The starting design is a 66-residue helical minibinder that lays its first and third helices against a largely helical surface of a type III secretion protein from Betaproteobacteria.

Target sequence: MEAGHYDSLLRRSADGVSLRQLRDIDQLDLDYVYAYAYQQFEAGEYEVAKRGFYMLVRIDHHGFDYWLALGLSCQRLDQHDEAIFCFSRSGALRLTDPRSSYFAGISYQIVDNREYAEKAFNASLKWCASHPEYQSLRAHVSRSLAACQQEN

Starting binder sequence: DSEFFEELIELLFSLLDSVEEDIRFYRRSYDDDDDDDDDPPDLPPTAKVLLRILFKVFEQLFKSIQ

This is the structural model for those sequences.
Amino acid sequence: MEAGHYDSLLRRSADGVSLRQLRDIDQLDLDYVYAYAYQQFEAGEYEVAKRGFYMLVRIDHHGFDYWLALGLSCQRLDQHDEAIFCFSRSGALRLTDPRSSYFAGISYQIVDNREYAEKAFNASLKWCASHPEYQSLRAHVSRSLAACQQEN
Amino acid sequence: DSEFFEELIELLFSLLDSVEEDIRFYRRSYDDDDDDDDDPPDLPPTAKVLLRILFKVFEQLFKSIQ
């Protein structure tokens, strides 16, 4: 599925139609679907996981965790344009969370967009400084940035 | 828009199929505690959740095509 297709479908959801008409869906039920999709992702069933997380973003397009998990599922499926779009959405939802830009950087690196990979890793490092709980992530980001810079 | 709800229904059926495949692995020798009841087999919790969501989406689809 093309990233433009996702953007078109999300624009309709952002107009609030799905939120208003689907408000009766219990959050506990959505949490259960999230847990199932996560289990499928951990089991390597990335297409099933992607479909679960995609349904969740269509029902609630303000879910940071839904967008992040959808992006990771796309990334594992080598759908990097879609993954980067998902990470841009999760990044907009939590501007200072370093995970979105880190994962976007990984996708940019894989598709040989070194310039944008470096920008994404640097942004992730900036946000790691604001969040001491991400010290382990900071180490991973630093190694990825160094590897990106050494490939002149 | 009915296209949006139709797409959600397609996703829900796909997820139900995935849950069904997982469950077949676990069903072959499960307890059939049949104390004179002809109760249908219990659905796993994930399938019950997906069906609840599916019914709500169907309800909205029917409203959208009036």
């Amino acid at each position: 599925m093309e990233a433009g297709h996702y953007d078109s479908l999300l624009r309709r959801s952002a107009d609030g139609v799905s939120l208003r008409q689907l408000r009766d869906i219990d959050q506990l039920d959505l949490d259960y679907v999230y847990a199932y999709a996560y289990q499928q992702f951990e089991a390597g069933e990335y297409e099933v996981a992607k479909r679960g997380f995609y349904m969740l973003v269509r029902i609630d397009h303000h879910g940071f965790d839904y967008w992040l998990a959808l992006g990771l599922s796309c990334q594992r499926l080598d759908q990097h344009d879609e993954a980067i779009f998902c990470f841009s959405r999760s990044g907009a939802l939590r501007l200072t969370d370093p995970r979105s830009s880190y994962f976007a950087g990984i996708s940019y690196q894989i598709v040989d967009n070194r310039e944008y990979a470096e920008k994404a890793f640097n942004a992730s490092l900036k946000w790691c400084a604001s969040h001491p709980e991400y010290q382990s992530l900071r180490a991973h980001v630093s190694r990825s940035l160094a590897a990106c810079q050494q490939e002149n | 828009d009915s296209e949006f709800f139709e797409e959600l229904i397609e996703l829900l059926f796909s997820l139900l199929d995935s849950v069904e495949e997982d469950i077949r692995f676990y069903r072959r020798s499960y307890d059939d505690d049949d104390d004179d009841d002809d109760d249908p087999p219990d659905l796993p919790p994930t399938a019950k959740v997906l069906l609840r969501i599916l019914f709500k989406v169907f309800e909205q689809l029917f409203k959208s095509i009036q």

On binder helix 1, Phe4 and Phe5 gather around target Leu22, and Leu11, Leu12 and Leu15 cover target Met55. Binder Glu3 and Glu7 form salt bridges with target Arg12 and Arg58, respectively, while binder Val19 and Asp22 reach target Tyr36. Helix 3 runs from target Tyr32 and Tyr36 past Asp29 and Ile25 to Gln21.

All structures and effects described here come from comparing computational predictions, and none is measured. Each design is built on and judged against the incumbent, the best design up to that point.

Design 1 introduces Asp42Phe, and computed binding is essentially unchanged. Position 42 lies at the start of binder helix 3, where neither the aspartate nor the phenylalanine keeps a consistent contact with the target. In this setting the ring appears to find no surface to cover, and the starting design remains the incumbent.

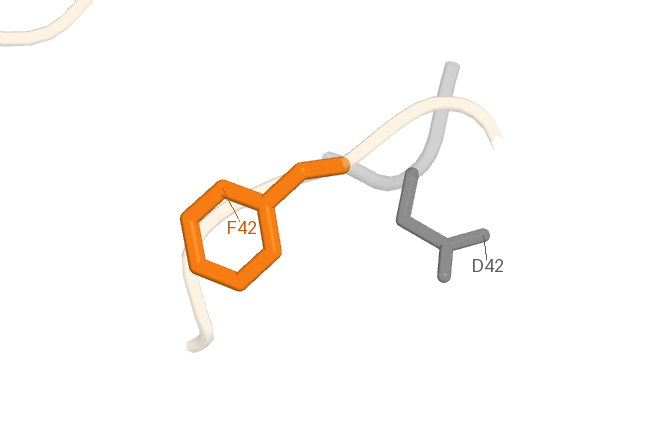
Asp42Phe, with no target residue near enough to draw; close-ups show the old side chain in gray, the new one in orange and any target residues in blue. Only one of the repeated predictions is pictured each time, with dashes for its possible hydrogen bonds; the text follows the consensus of the predictions, so the two can differ.

Leu50Phe, in design 2, leaves predicted binding about level. The leucine on helix 3 only grazes target Val33, whereas the larger phenylalanine rests against both Val33 and Tyr36. Binder Ser18 gains a hydrogen bond to target Tyr36, but binder Asp22 loses its own, and binder Leu15 parts from target Arg51. These gains and losses may cancel, and the substitution is not kept.

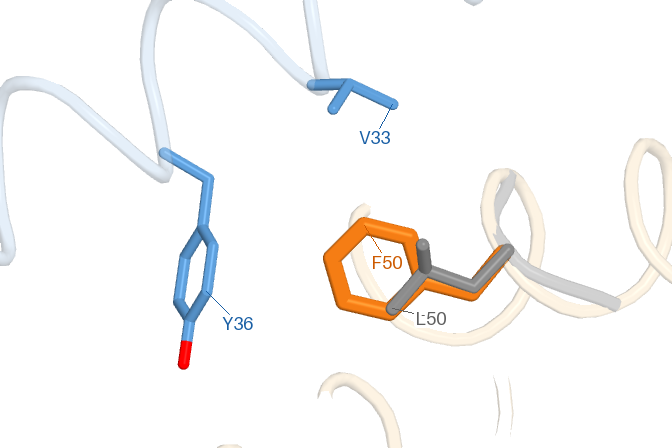
Leu50Phe with target Val33 and Tyr36.

Design 3, Phe5Asn, is predicted to diminish binding greatly. The phenylalanine, near the start of helix 1, lies against target Gln21 and Leu22. The asparagine variant cannot be placed reliably, so its contacts are unknown. A small polar amide is probably a poor replacement for a ring that shields a leucine from water, and Phe5 stays.

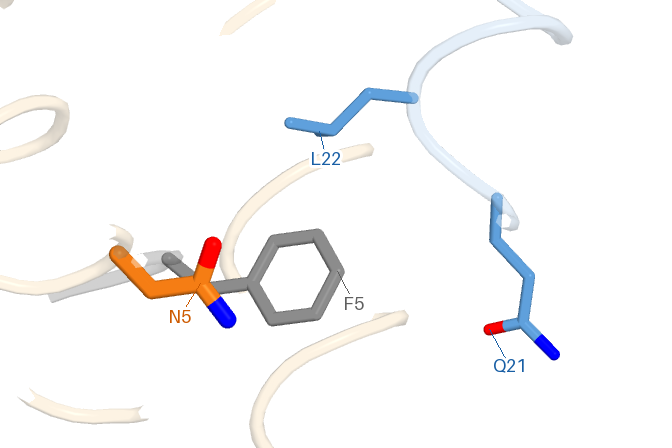
Phe5Asn with target Gln21 and Leu22.

With Pro45Lys in design 4, computed binding goes up. Both side chains lean on target Tyr32 from the early part of helix 3, and the new contacts appear nearby: binder Pro41 meets target Gln39, and binder Leu43 meets target Tyr36. Lysine has a long aliphatic stem suited to lying along a ring, and removing the backbone constraint of proline may let the neighboring residues settle closer to the target. This design becomes the incumbent.

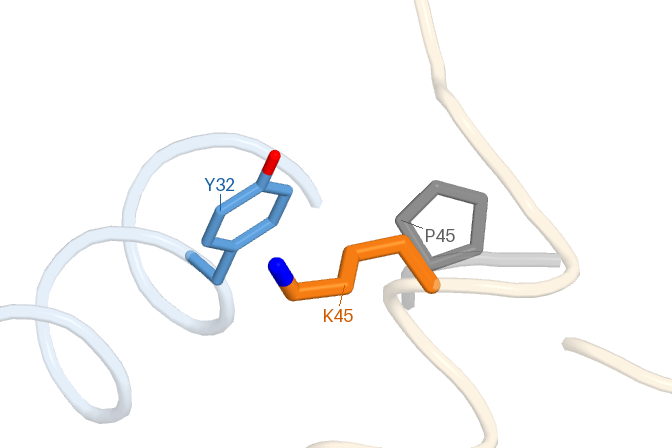
Pro45Lys with target Tyr32.

Design 5 carries Phe4Tyr/Leu12Ala, a pair predicted to boost binding. On helix 1, Tyr4 retains the contacts of the phenylalanine with target Ser18, Leu22 and Arg58 and adds a hydrogen bond to the Arg58 backbone. Ala12 only brushes target Met55, against which the leucine was seated. Elsewhere, binder Ser18 comes to rest on target Tyr36, and binder Ile53 loses touch with target Asp29. Adding a hydrogen bond while keeping the ring is a plausible source of the gain, although neither substitution is tested alone. Both are carried forward.

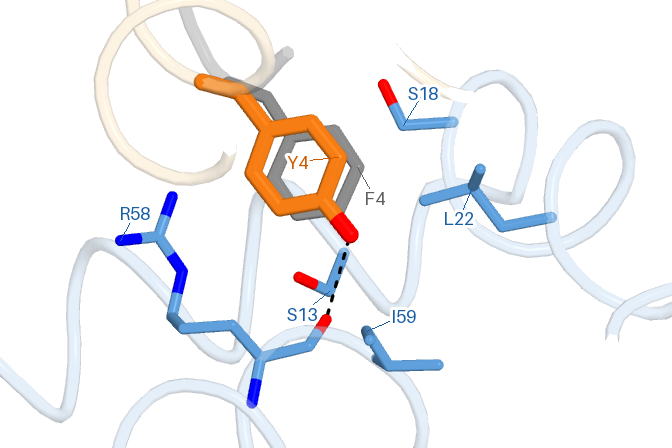
Phe4Tyr with target Ser13, Ser18, Leu22, Arg58 and Ile59.

Design 6 applies Asp42Phe to this incumbent, and computed binding rises. Here the aspartate just reaches target Tyr32, and the phenylalanine nestles among target Tyr32, Ala35 and Tyr36, a largely nonpolar patch better matched to a ring than to a carboxylate. The same substitution is neutral in design 1, so its value depends on the rest of the binder. The nearby Pro45Lys may have brought position 42 within reach, though the two backgrounds also differ at positions 4 and 12. Phe42 joins the incumbent.

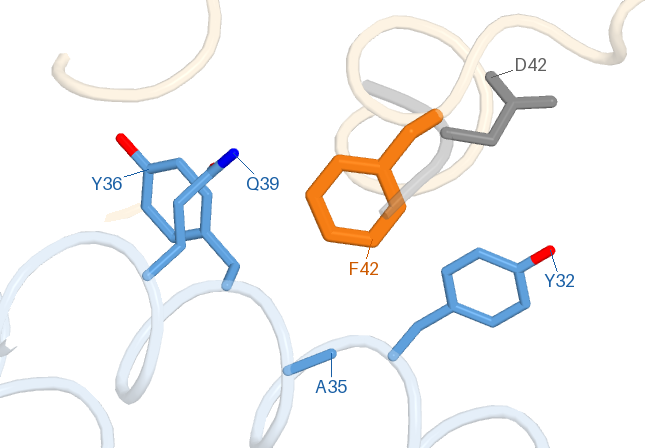
Asp42Phe with target Tyr32, Ala35, Tyr36 and Gln39.

In design 7, Tyr4Arg/Ser18Thr, computed binding goes down sharply. Binder Arg4 touches target Leu19 and Arg58, but gives up the tyrosine's contacts with target Ser18 and Leu22 and its backbone hydrogen bond. It also sets a positive charge close to that of Arg58. Farther along helix 1, Thr18 contacts target Val48, whereas the serine lay against target Tyr36 and bonded to it through the backbone. Binder Val19 also loses its backbone hydrogen bond to Tyr36, while binder Leu8 gains contact with target Met55. Charge repulsion and a looser hold on Tyr36 could both contribute, and neither substitution is retained.

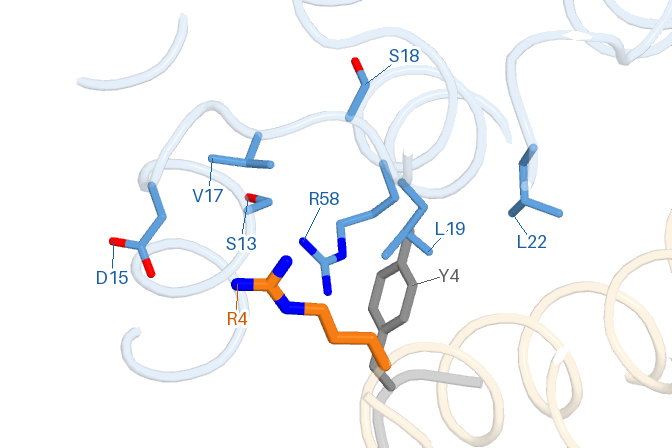
Tyr4Arg with nearby target residues, including Ser18, Leu19, Leu22 and Arg58.

Design 8 combines Val19Ala/Gln60Leu and is predicted to diminish binding severely. Ala19 on helix 1 still touches target Tyr36 but lacks the backbone hydrogen bond made by the valine, and its neighbor Ser18 loses both its bond and its packing with that tyrosine. Binder Leu8 also leaves target Ile59. Late in helix 3, Leu60 keeps the glutamine's contact with target Gln21 and adds Leu22. The disruption around Tyr36 may account for part of the loss, but this design cannot separate the two substitutions. The incumbent stands.

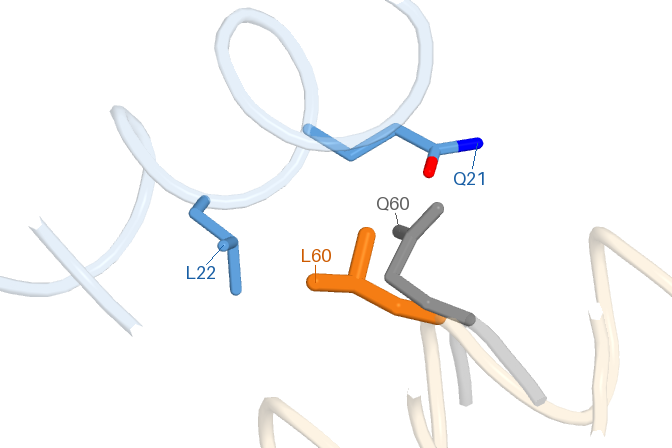
Gln60Leu with target Gln21 and Leu22.

Leu8Ile/Val49Ala, in design 9, is predicted to boost binding. On helix 1, Leu8 contacts only target Ile59, whereas the differently branched isoleucine spans Met55, Arg58 and Ile59. On helix 3, Ala49 keeps the valine's contacts with target Asp29 and Tyr32. Around it, binder Leu50 now sits against target Val33, and binder Arg52 and Ile53 against target Asp29. The isoleucine may fit its patch better, and the smaller alanine may let helix 3 draw closer, but their separate contributions are unknown. The pair enters the incumbent.

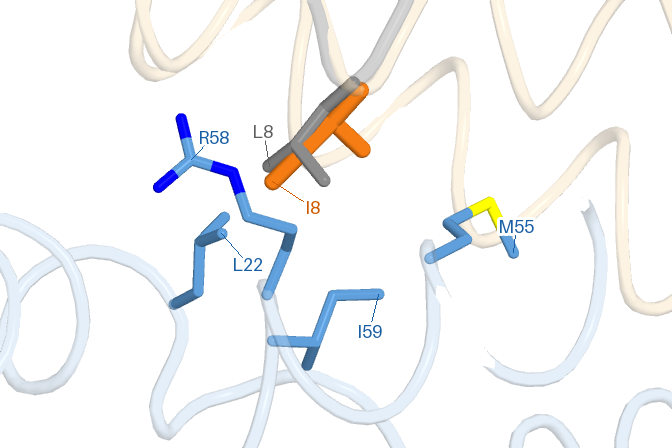
Leu8Ile with target Leu22, Met55, Arg58 and Ile59.

Design 10, Phe5Tyr, makes no appreciable difference to computed binding. The tyrosine ring stays on target Leu22, as the phenylalanine does, and the residue adds a hydrogen bond to target Gln21. Such a bond may bring little when water can satisfy both partners. Together with Phe5Asn, this suggests that the ring is what matters at this position. The incumbent keeps Phe5.

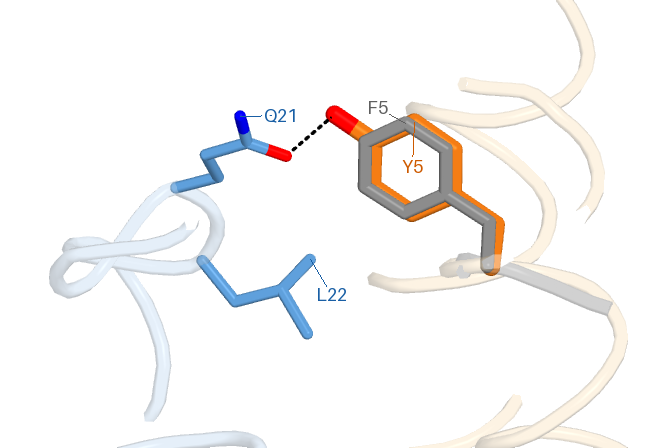
Phe5Tyr with target Gln21 and Leu22.

Design 11 carries Val19Ala alone, and computed binding goes down. Like the valine, the alanine touches target Tyr36 and forms a backbone hydrogen bond to it, and the only contact lost is between binder Phe42 and target Ala35. The branched valine may cover the tyrosine more fully or support the neighboring packing, although the contacts offer only a partial explanation. Val19 is retained.

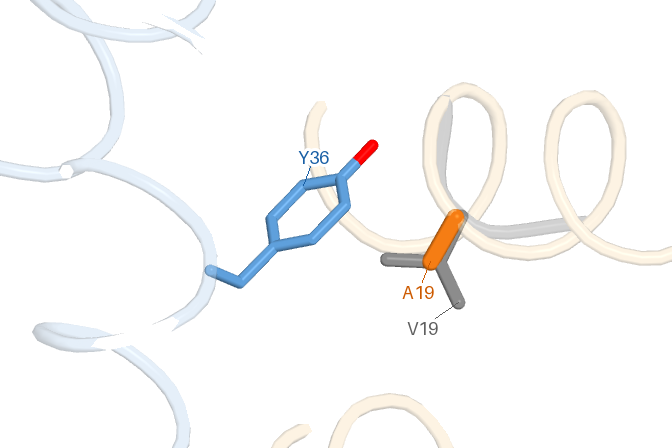
Val19Ala with target Tyr36.

With Ile65Leu in design 12, predicted binding holds steady. This position is at the far end of helix 3, and neither isomer engages the target in a lasting way. A conservative exchange outside the interface would be expected to matter little, and the incumbent is unchanged.

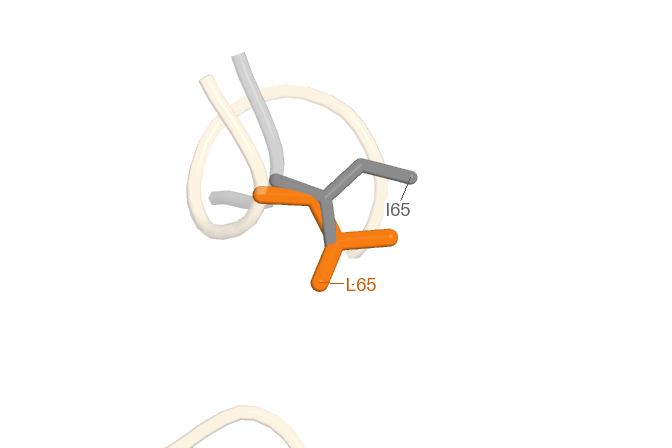
Ile65Leu, with no target residue near enough to draw.

Design 13 places Val19Ala/Gln60Leu on the present incumbent, and computed binding falls steeply. Ala19 this time preserves both the contact and the backbone hydrogen bond with target Tyr36. Gln60 lies against target Leu22, and the leucine that replaces it reaches both Gln21 and Leu22. The loss exceeds that of Val19Ala alone on the same incumbent, which implies that Gln60Leu has a cost of its own, at least alongside Ala19. The contacts do not reveal why, since the leucine touches more of the target than the glutamine does. The pair is discarded.

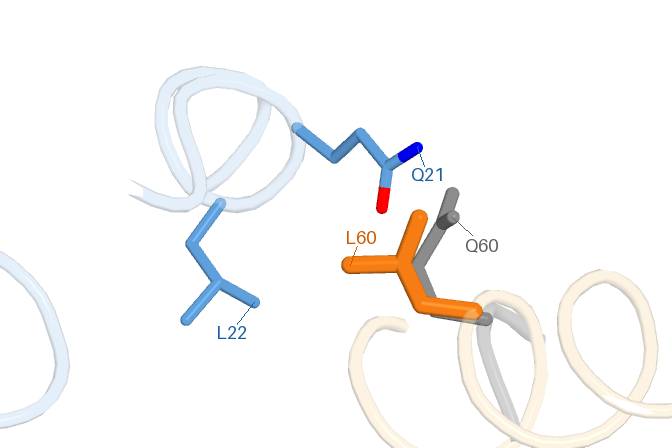
Gln60Leu beside target Gln21 and Leu22.

Asp34Glu, in design 14, leaves computed binding about where it was. The residue belongs to the acidic stretch of binder helix 2 and has no persistent target partner in either form. Lengthening the side chain keeps its charge and apparently brings nothing within reach, so Asp34 stays.

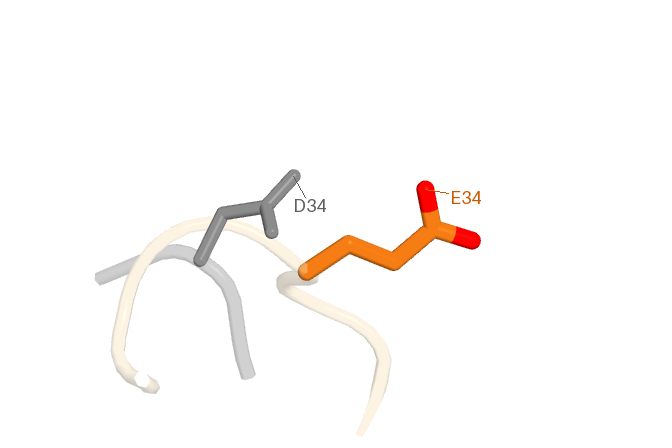
Asp34Glu, with no target residue near enough to draw.

Design 15 introduces Ile53Trp, which is predicted to diminish binding by a wide margin. The isoleucine, midway along helix 3, fits against target Ile25 and Asp29. The tryptophan variant yields no trustworthy arrangement of the complex from which to read new contacts. The bulky indole is probably too large for the space between this helix and the target, and the incumbent keeps Ile53.

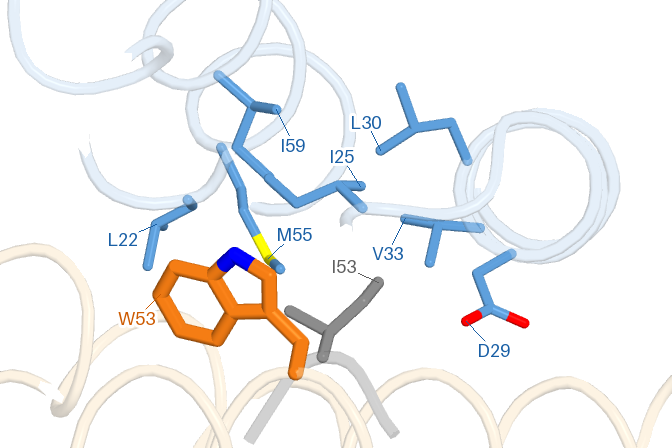
Ile53Trp with target Leu22, Ile25, Asp29, Leu30, Val33, Met55 and Ile59.

In design 16, Val19Ala/Val57Ala, computed binding goes down. Ala19 maintains the contact and backbone hydrogen bond with target Tyr36, and position 57 on helix 3 only skims target Leu22 as either valine or alanine. Binder Glu3 gains a salt bridge with target Arg12, but binder Ile8 loses target Arg58 and Ile59, and binder Ala49 loses target Tyr32. Val19Ala alone gives a comparable decline, so there is no clear sign of a separate effect from Val57Ala. Neither substitution is kept.

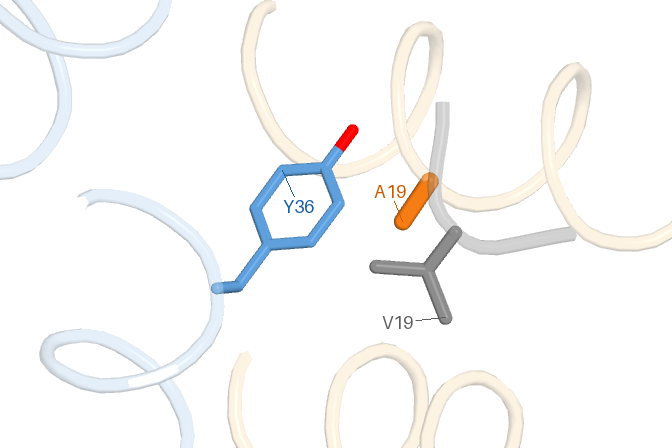
Val19Ala beside target Tyr36.

The best design overall is design 9, which differs from the start by Phe4Tyr/Leu8Ile/Leu12Ala/Asp42Phe/Pro45Lys/Val49Ala. Its predicted binding is far stronger than that of the starting design, and its interface is modelled with confidence.

Final binder sequence: DSEYFEEIIELAFSLLDSVEEDIRFYRRSYDDDDDDDDDPPFLPKTAKALLRILFKVFEQLFKSIQ

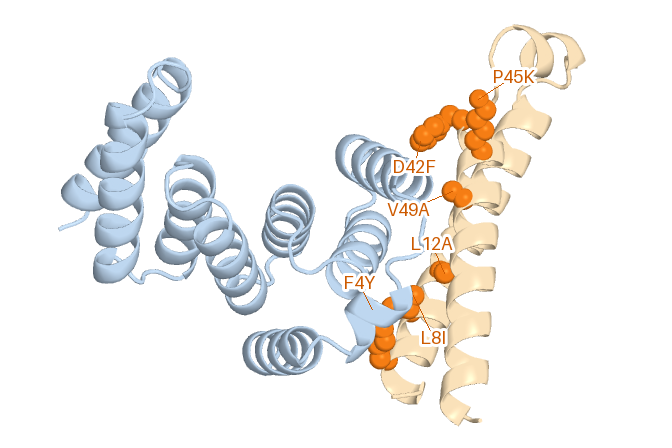
The whole final complex, with the target in pale blue, the binder in pale orange and the side chains that differ from the start as orange spheres.

For this target, the predictions favor a binder that covers two largely nonpolar patches. The first, around target Leu22, Met55 and Ile59, takes aromatic rings at binder positions 4 and 5 and aliphatic side chains at positions 8, 11 and 15. Tyrosine at position 4 also bonds to the backbone of target Arg58, whose charge is paired with binder Glu7, while position 5 accepts phenylalanine or tyrosine. The second patch, around target Tyr32 and Tyr36, favors valine over alanine at binder position 19, lysine over proline at 45, and phenylalanine at 42 once that position can reach the surface. Binder Ser18, Val19 and Asp22 supply hydrogen bonds to Tyr36. Between the patches, the favored design has a small Ala49, a medium-sized Ile53 and an Arg52 that pairs with target Asp29.

The predictions disfavor asparagine in place of the ring at binder position 5, a shortened side chain at 19, the bulk of tryptophan at 53 and, at least with Ala19, leucine in place of Gln60. They also disfavor arginine at position 4, beside target Arg58, when it is combined with threonine at 18. Conservative substitutions at positions 34 and 65, away from the target, make little difference, and an added contact, as with Phe50 or Tyr5, does not by itself raise computed binding.